Biochemist: The target is a bacterial glyoxalase/fosfomycin resistance/dioxygenase domain-containing protein.

Its sequence is: MKLHHTAICVDEIQSAVDWYKNLLAFDVEYQDETWALLSFENTRVALVLPSQHPPHLAFEHEGASTFGEMRTHRDGKESIYVRDPFGNAIELLKPTDERERG

The starting antibody Fv is: VH: EVQLVQSGAEVKKPGSSVKVSCKASGYTFTDYAMSWVRQAPGQGLEWMGEIFPFYGLSYYAQKFQGRVTITADESTSTAYMELSSLRSEDTAVYYCARVSPLSVNLAYWGQGTLVTVSS VL: NFMLTQPHSVSESPGKTVTISCTRSSGSIRIHPVQWYQQRPGSAPTTVIYRGDKRPSGVPDRFSGSIDSSSNSASLTISGLKTEDEADYYCQSHDMILMSHVFGGGTKLTVL

Modelled complex:
């Protein structure tokens, strides 16, 4: 099972990406004015706006659809959000299709 | 144009519950967080909580944790705030408010719903 | 949680300048940007400043916002006061860890 990404809230996407580039080494897998995806060797960090997205951990989970109705993101990925007993938001993603990666 | 239209005024007895609705139009309902804010007579604004409708996830101010439930119905583009165990100090105007697209600015407000709790 | 503290009231004459303060009790005001709202009696609030110093479309440029990190405070400044500026003003900030919003207690502006 893979930890796909960690999502953290930031105030403004471009200035947050610039700040992290001065501290860390990563590739910008995606960026627009509403979110960014930073790619590291072993996982990803999503920078999101609190106006649109809650902070969360995201896992690839083969059984994600068993937890309720799947939501389709604009990039075509399907996931569902659940809350742990302590109130943390957890995203369960359908595992990546190898043909879509290639 | 973004519009938030709330349900009408209510008079409630102590110990009961109230559920206020906020129907959104003019935008994609699931794209943005929706907050609930109240204002008691002659008092300031008090944030109660918010919902992210796409995610079905709600966050609450500590003061209201356990008494407030904020939900959304995507099919009708309507958010709801339910406050239970009402007391006289819950008498207030209740507002829904939507954030702006790129910040936590509460840019759009409903007209307000007066809830009166009287013994 | 944190608190935002505002003066209860301020007054000033038409044409003059007023400044309303908003002091954050904990956590840096610099990294938790402040919004300012104007509210007239019987109406919902409207935004006059967001993200510390930005004006929404349609808000006059005589409204300005600033941040002072040393006092951990934000300020709303209204120059060239008009009688129509008489209203209640609230600051608000967000905590991205708790996903919570906090309003200041509000300031009644009287234009004499």
């Amino acid at each position: 099972m893979k930890l796909h990404h960690t999502a953290i809230c930031v105030d403004e996407i471009q200035s947050a990406v610039d700040w992290y580039k001065n501290l860390l080494a990563f590739d910008v897998e995606y960026q627009d004015e509403t979110w960014a995806l930073l790619s590291f060797e072993n996982t990803r960090v999503a920078l999101v706006l609190p106006s649109q997205h809650p902070p969360h951990l995201a896992f690839e989970h083969e059984g994600a659809s068993t937890f309720g109705e799947m939501r389709t993101h604009r990039d075509g990925k399907e996931s569902i959000y659940v809350r742990d007993p302590f109130g943390n938001a957890i995203e369960l993603l359908k595992p990546t299709d190898e043909r879509e990666r290639g | 144009e973004v519009q938030l239209v709330q349900s009408g005024a209510e008079v409630k007895k102590p110990g009961s519950s109230v559920k206020v609705s906020c129907k959104a139009s003019g935008y994609t309902f699931t794209d943005y967080a929706m907050s609930w804010v109240r204002q008691a007579p002659g008092q300031g604004l008090e944030w109660m909580g918010e919902i992210f409708p796409f995610y079905g996830l709600s966050y609450y101010a500590q003061k209201f944790q356990g008494r407030v439930t904020i939900t959304a119905d995507e099919s009708t583009s309507t958010a709801y705030m339910e406050l239970s165990s009402l007391r006289s100090e819950d008498t207030a105007v209740y507002y829904c408010a939507r954030v702006s697209p790129l910040s936590v600015n509460l840019a759009y407000w409903g007209q307000g719903t007066l809830v009166t709790v009287s013994s | 949680n944190f608190m935002l503290t505002q003066p209860h009231s301020v007054s000033e004459s038409p044409g003059k300048t007023v400044t309303i303060s908003c002091t954050r009790s904990s956590g840096s005001i610099r990294i938790h940007p402040v919004q300012w709202y104007q509210q007239r009696p019987g109406s919902a609030p409207t935004t006059v400043i967001y993200r510390g110093d930005k004006r929404p479309s349609g808000v006059p440029d005589r409204f300005s916002g600033s941040i002072d990190s040393s006092s951990n405070s934000a300020s709303l400044t209204i120059s060239g006061l008009k009688t129509e500026d008489e209203a209640d003003y609230y600051c608000q900030s967000h905590d991205m860890i708790l996903m919570s919003h906090v309003f200041g207690g509000g300031t009644k502006l009287t234009v004499l």

Where does the antibody sit?

Structural biologist: All structures and outcomes here are computed predictions, not measurements. Numbering runs sequentially along each chain, without an antibody scheme. The site centres on the target's Leu49 to Pro55 loop. The heavy chain also reaches target strand residues Arg71, His73, Tyr81 and Arg83, while the light chain meets target Cys9 to Asp11.

Biochemist: Hypothetically, would heavy-chain Phe54Gln + Pro101Leu + Leu102Ser make binding worse or better?

Structural biologist: Worse, by prediction. Gln54 makes a backbone hydrogen bond to target Arg71 but loses the ring's packing against Arg71 and His73. Leu101 gains contact with target Thr34 and Leu49 but drops a backbone bond to Gln52, and Ser102 leaves target Glu33 and Leu49. No single change can be blamed.

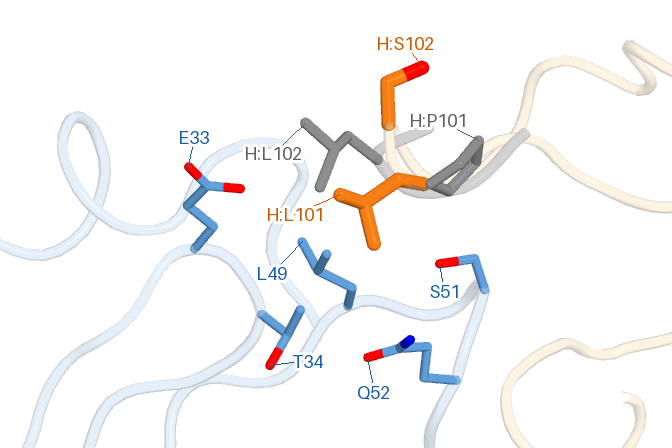
Heavy-chain Pro101Leu + Leu102Ser near target Glu33, Leu49 and Gln52, with old side chains gray, new ones orange and target residues blue. In every panel, a dashed line is a polar contact in that particular model; only those that persist from model to model count as bonds in the text.

Biochemist: Is binding lost with heavy-chain Ser58Thr?

Structural biologist: No, predicted binding is about the same. Either residue bonds to target Arg83 through its backbone, which probably makes the extra methyl unimportant. The starting antibody remains the working design.

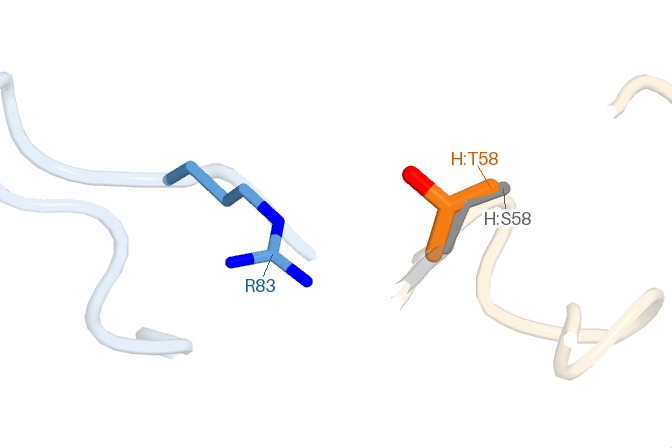
Heavy-chain Ser58Thr beside target Arg83.

Biochemist: Heavy-chain Asp31Thr + Ala33Thr + Pro101Tyr: keep or toss?

Structural biologist: Toss; predicted binding is far worse. Originally, Asp31 forms a salt bridge with target Arg74, Ala33 makes a backbone bond to target Ser51, and Pro101 does so to Ser51 and Gln52. The new design cannot be placed reliably, so the cause stays unclear.

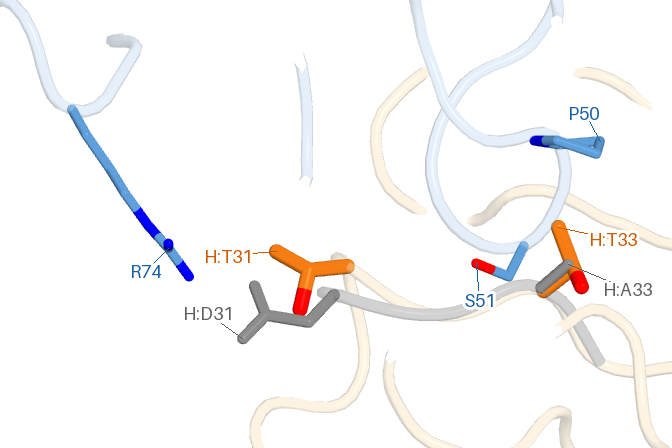
Heavy-chain Asp31Thr + Ala33Thr overlaid on the earlier pose, near target Pro50, Ser51 and Arg74.

Biochemist: Quick check on heavy-chain Asp31Tyr + Tyr55Lys + Tyr59Trp: gain, loss, or wash?

Structural biologist: A large predicted loss. Besides removing the acid facing target Arg74, this alters two rings: Tyr55, against target His53, Pro54 and Tyr81, and Tyr59, against target Pro54 and Arg83. A charged lysine may suit that ring-lined patch poorly, but there is no dependable pose and the changes come together.

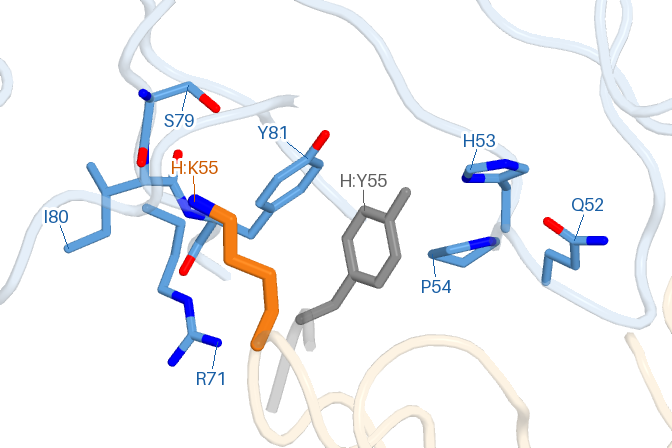
Heavy-chain Tyr55Lys overlaid on the earlier pose, near target His53, Pro54 and Tyr81.

Biochemist: Would heavy-chain Val99Tyr be preferred over the working design?

Structural biologist: No, the working design is expected to bind far better. Valine rests against target Ser51, whereas the tyrosine design finds no convincing placement. I infer there is too little room for a ring.

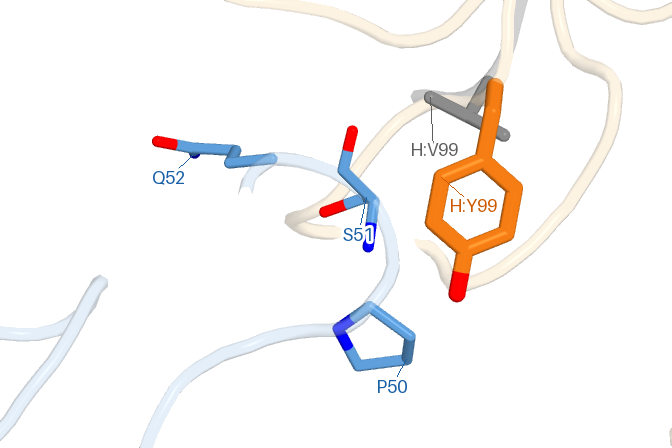
Heavy-chain Val99Tyr overlaid on the earlier pose, near target Pro50, Ser51 and Gln52.

Biochemist: Would light-chain Pro33Ser make binding worse or better?

Structural biologist: Better, in the prediction. Proline touches target Asp11, and serine makes no lasting contact. However, light-chain His32 now lies against Asp11, and the salt bridge to that acid passes from light-chain Arg51 to Arg30. Removing proline may let the antibody loop settle differently. This becomes the working design.

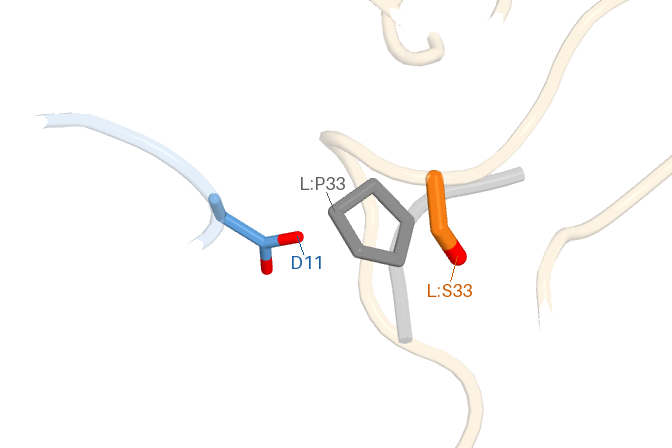
Light-chain Pro33Ser beside target Asp11.

Biochemist: Is binding lost with heavy-chain Ala33Ser?

Structural biologist: Yes, modelled binding declines. The backbone-to-backbone hydrogen bond with target Ser51 survives the added hydroxyl, so the contacts don't explain it.

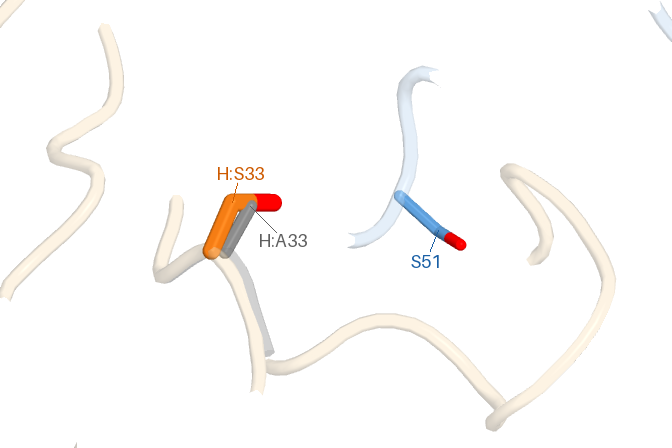
Heavy-chain Ala33Ser beside target Ser51.

Biochemist: Heavy-chain Phe52Leu: keep or toss, binding-wise?

Structural biologist: Toss; predicted binding worsens sharply. Phenylalanine spans target Pro50, Gln52, His53 and Pro54, while leucine reaches neither proline. Other heavy-chain contacts with target Arg74, Tyr81 and Pro54 also disappear, suggesting that the broad, flat ring helps seat its neighbours.

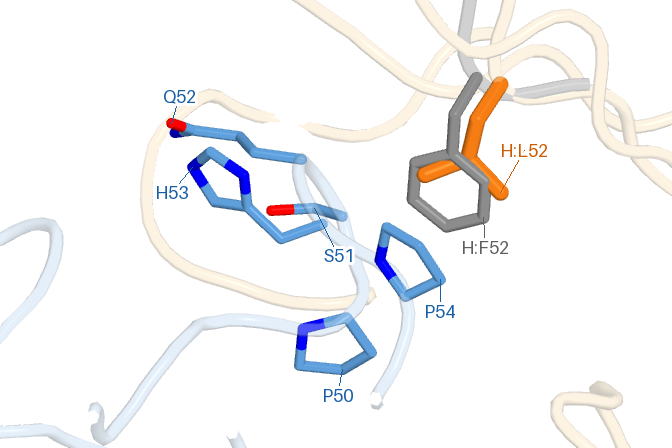
Heavy-chain Phe52Leu beside target Pro50 through Pro54.

Biochemist: Heavy-chain Ala33His + Phe54Trp + Val104Phe: gain, loss, or wash?

Structural biologist: A large computed loss. In the working design, Ala33 bonds to target Ser51, Phe54 covers target Arg71 and His73, and Val104 touches target Pro50. All three grow, so crowding is plausible, but the new arrangement is too uncertain to locate any clash.

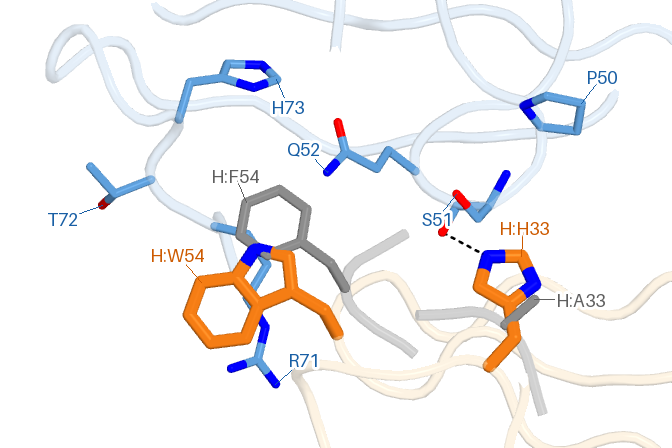
Heavy-chain Ala33His + Phe54Trp near target Ser51, Arg71 and His73.

Biochemist: Would heavy-chain Phe54Asn be preferred for engaging the target?

Structural biologist: No, the working design is predicted to bind better. Asparagine touches and hydrogen-bonds to target Arg71 but loses His73. The salt bridges to target Arg74 and Asp11 go too, although light-chain Arg51 gains contact with target Glu12. A phenyl ring probably covers the flat arginine and histidine groups better than a small amide.

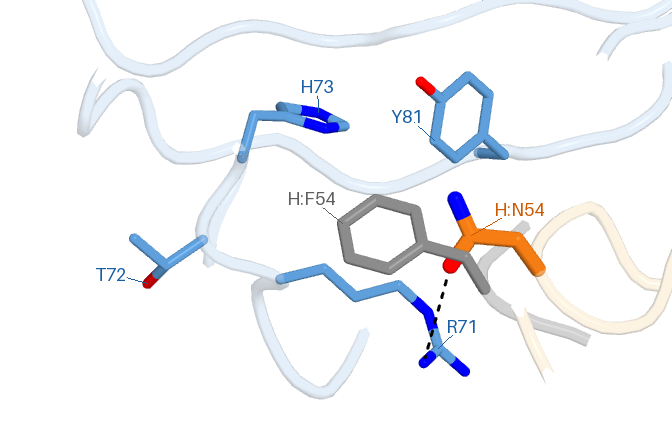
Heavy-chain Phe54Asn near target Arg71, Thr72, His73 and Tyr81.

Biochemist: Hypothetically, is binding worse or better with heavy-chain Leu102Phe?

Structural biologist: Worse, as modelled. Phenylalanine keeps leucine's contacts with target Glu33 and Leu49 and adds Thr34. Elsewhere, light-chain His32 gains target Glu12, while heavy-chain Leu57 leaves target Tyr81. The extra bulk may shift the antibody, so touching more residues need not help.

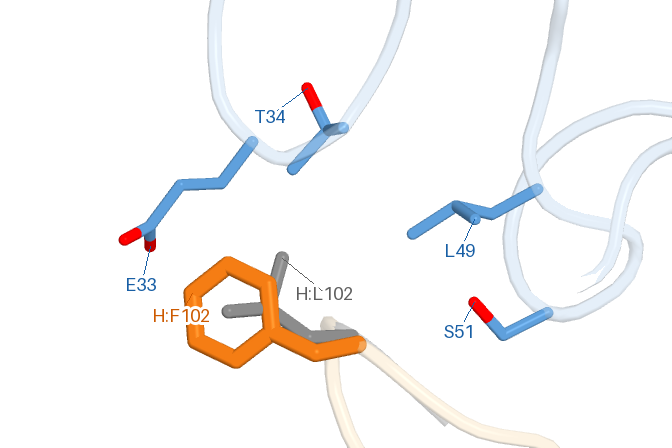
Heavy-chain Leu102Phe near target Glu33, Thr34 and Leu49.

Biochemist: Is binding lost with heavy-chain Asp31Thr + heavy-chain Val99Asn + light-chain His32Met?

Structural biologist: No, predicted binding improves. Thr31 gives up the salt bridge to target Arg74 and only grazes Gln52. Asn99 sits against target Ser51 as valine does. Flexible Met32 reaches target Asp11 and Glu12, where histidine meets only Asp11. That reach may help, but no change earns the credit alone. All three enter the working design.

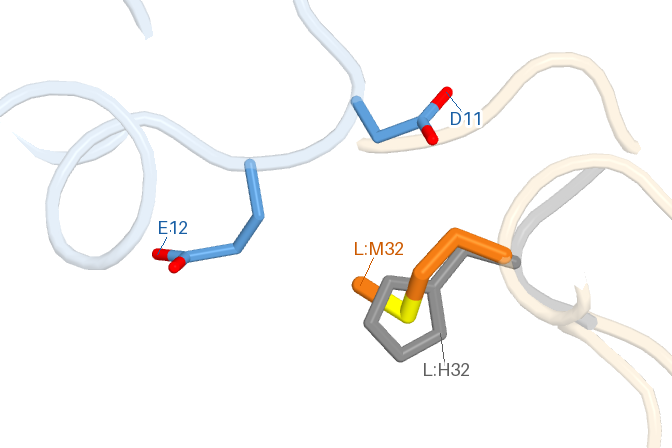
Light-chain His32Met beside target Asp11 and Glu12.

Biochemist: Heavy-chain Tyr55Val: keep or toss?

Structural biologist: Keep; computed binding improves. Valine loses the hydrogen bond to target His53 yet still nestles against His53, Pro54 and Tyr81. Heavy-chain Leu57 trades target Pro54 for Ala89, and light-chain Met99 picks up that proline. A compact nonpolar residue seems to let its neighbours fit better. The working design now includes it.

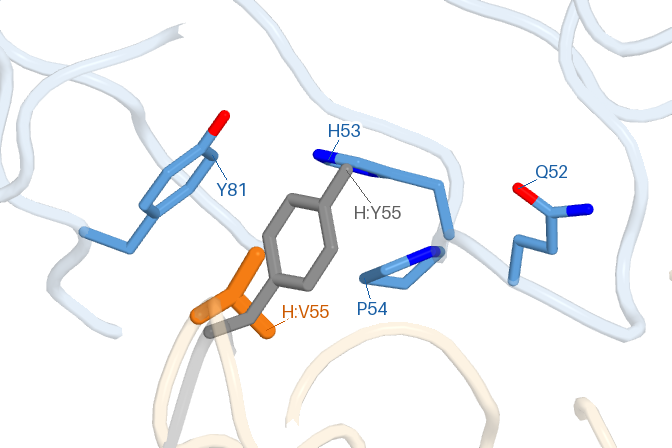
Heavy-chain Tyr55Val near target His53, Pro54 and Tyr81.

Biochemist: Quick check on light-chain Arg30Tyr: gain, loss, or wash?

Structural biologist: A steep predicted loss. Neutral tyrosine cannot replace the salt bridge to target Asp11 and finds no stable partner. Light-chain His94 and Met96 also leave target Pro50, so the charge pair probably helps position the light chain.

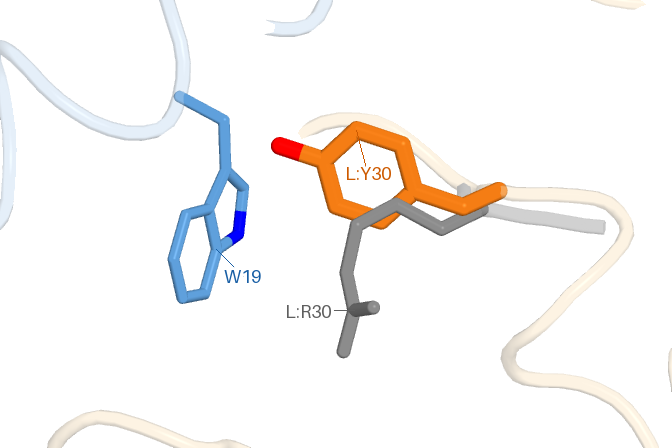
Light-chain Arg30Tyr with target Trp19, the earlier antibody overlaid on the new pose.

Biochemist: Would heavy-chain Phe52Gly be preferred over the working design?

Structural biologist: No, the working design is expected to bind far better. Glycine removes the ring lying on target Gln52, His53 and Pro54, and no trustworthy pose emerges. As with leucine, the likely problem is lost coverage of that loop.

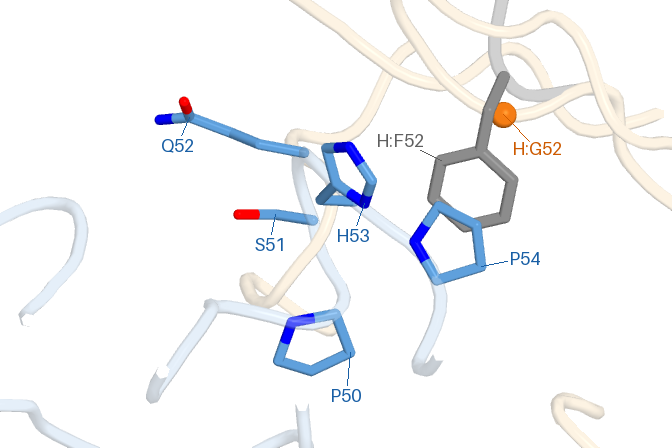
Heavy-chain Phe52Gly overlaid on the earlier pose, beside target Pro50 through Pro54.

Biochemist: Which design is best overall?

Structural biologist: The one carrying heavy-chain Asp31Thr + Tyr55Val + Val99Asn and light-chain His32Met + Pro33Ser. It is predicted to bind far better than the start, with a confidently modelled interface.

Its sequence is: VH: EVQLVQSGAEVKKPGSSVKVSCKASGYTFTTYAMSWVRQAPGQGLEWMGEIFPFVGLSYYAQKFQGRVTITADESTSTAYMELSSLRSEDTAVYYCARNSPLSVNLAYWGQGTLVTVSS VL: NFMLTQPHSVSESPGKTVTISCTRSSGSIRIMSVQWYQQRPGSAPTTVIYRGDKRPSGVPDRFSGSIDSSSNSASLTISGLKTEDEADYYCQSHDMILMSHVFGGGTKLTVL

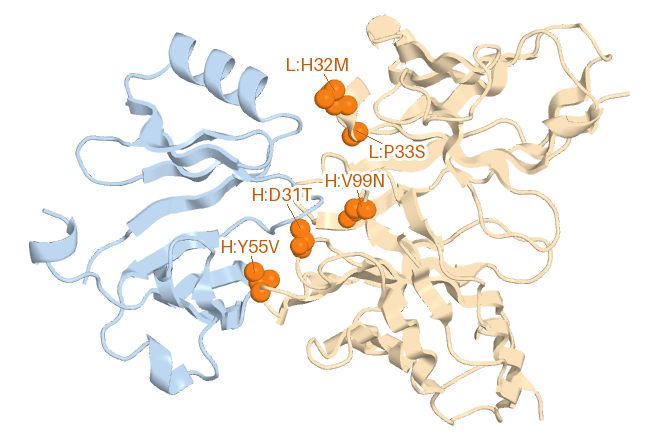
The whole final complex, with the target pale blue, the antibody pale orange and side chains that differ from the start as orange spheres.

Biochemist: So what does this target want from a binder?

Structural biologist: The predictions favor phenylalanine at heavy-chain 52, over the target's central loop, and at heavy-chain 54, against target Arg71 and His73. They also favor modest size at other heavy-chain positions: valine at 55, alanine at 33, leucine at 102 and a compact residue at 99. Backbone bonds from heavy-chain 33, 58 and 101 hold target Ser51, Gln52 and Arg83.

On the light chain, they favor Arg30 paired with target Asp11, serine over proline at 33, and possibly methionine at 32, with His94, Met96 and Met99 around target Pro50.

They disfavor shrinking either heavy-chain phenylalanine, putting rings at heavy-chain 99 or 102, serine at heavy-chain 33, and tyrosine at light-chain 30. The salt bridge to target Arg74 and the hydrogen bond to target His53 appear dispensable.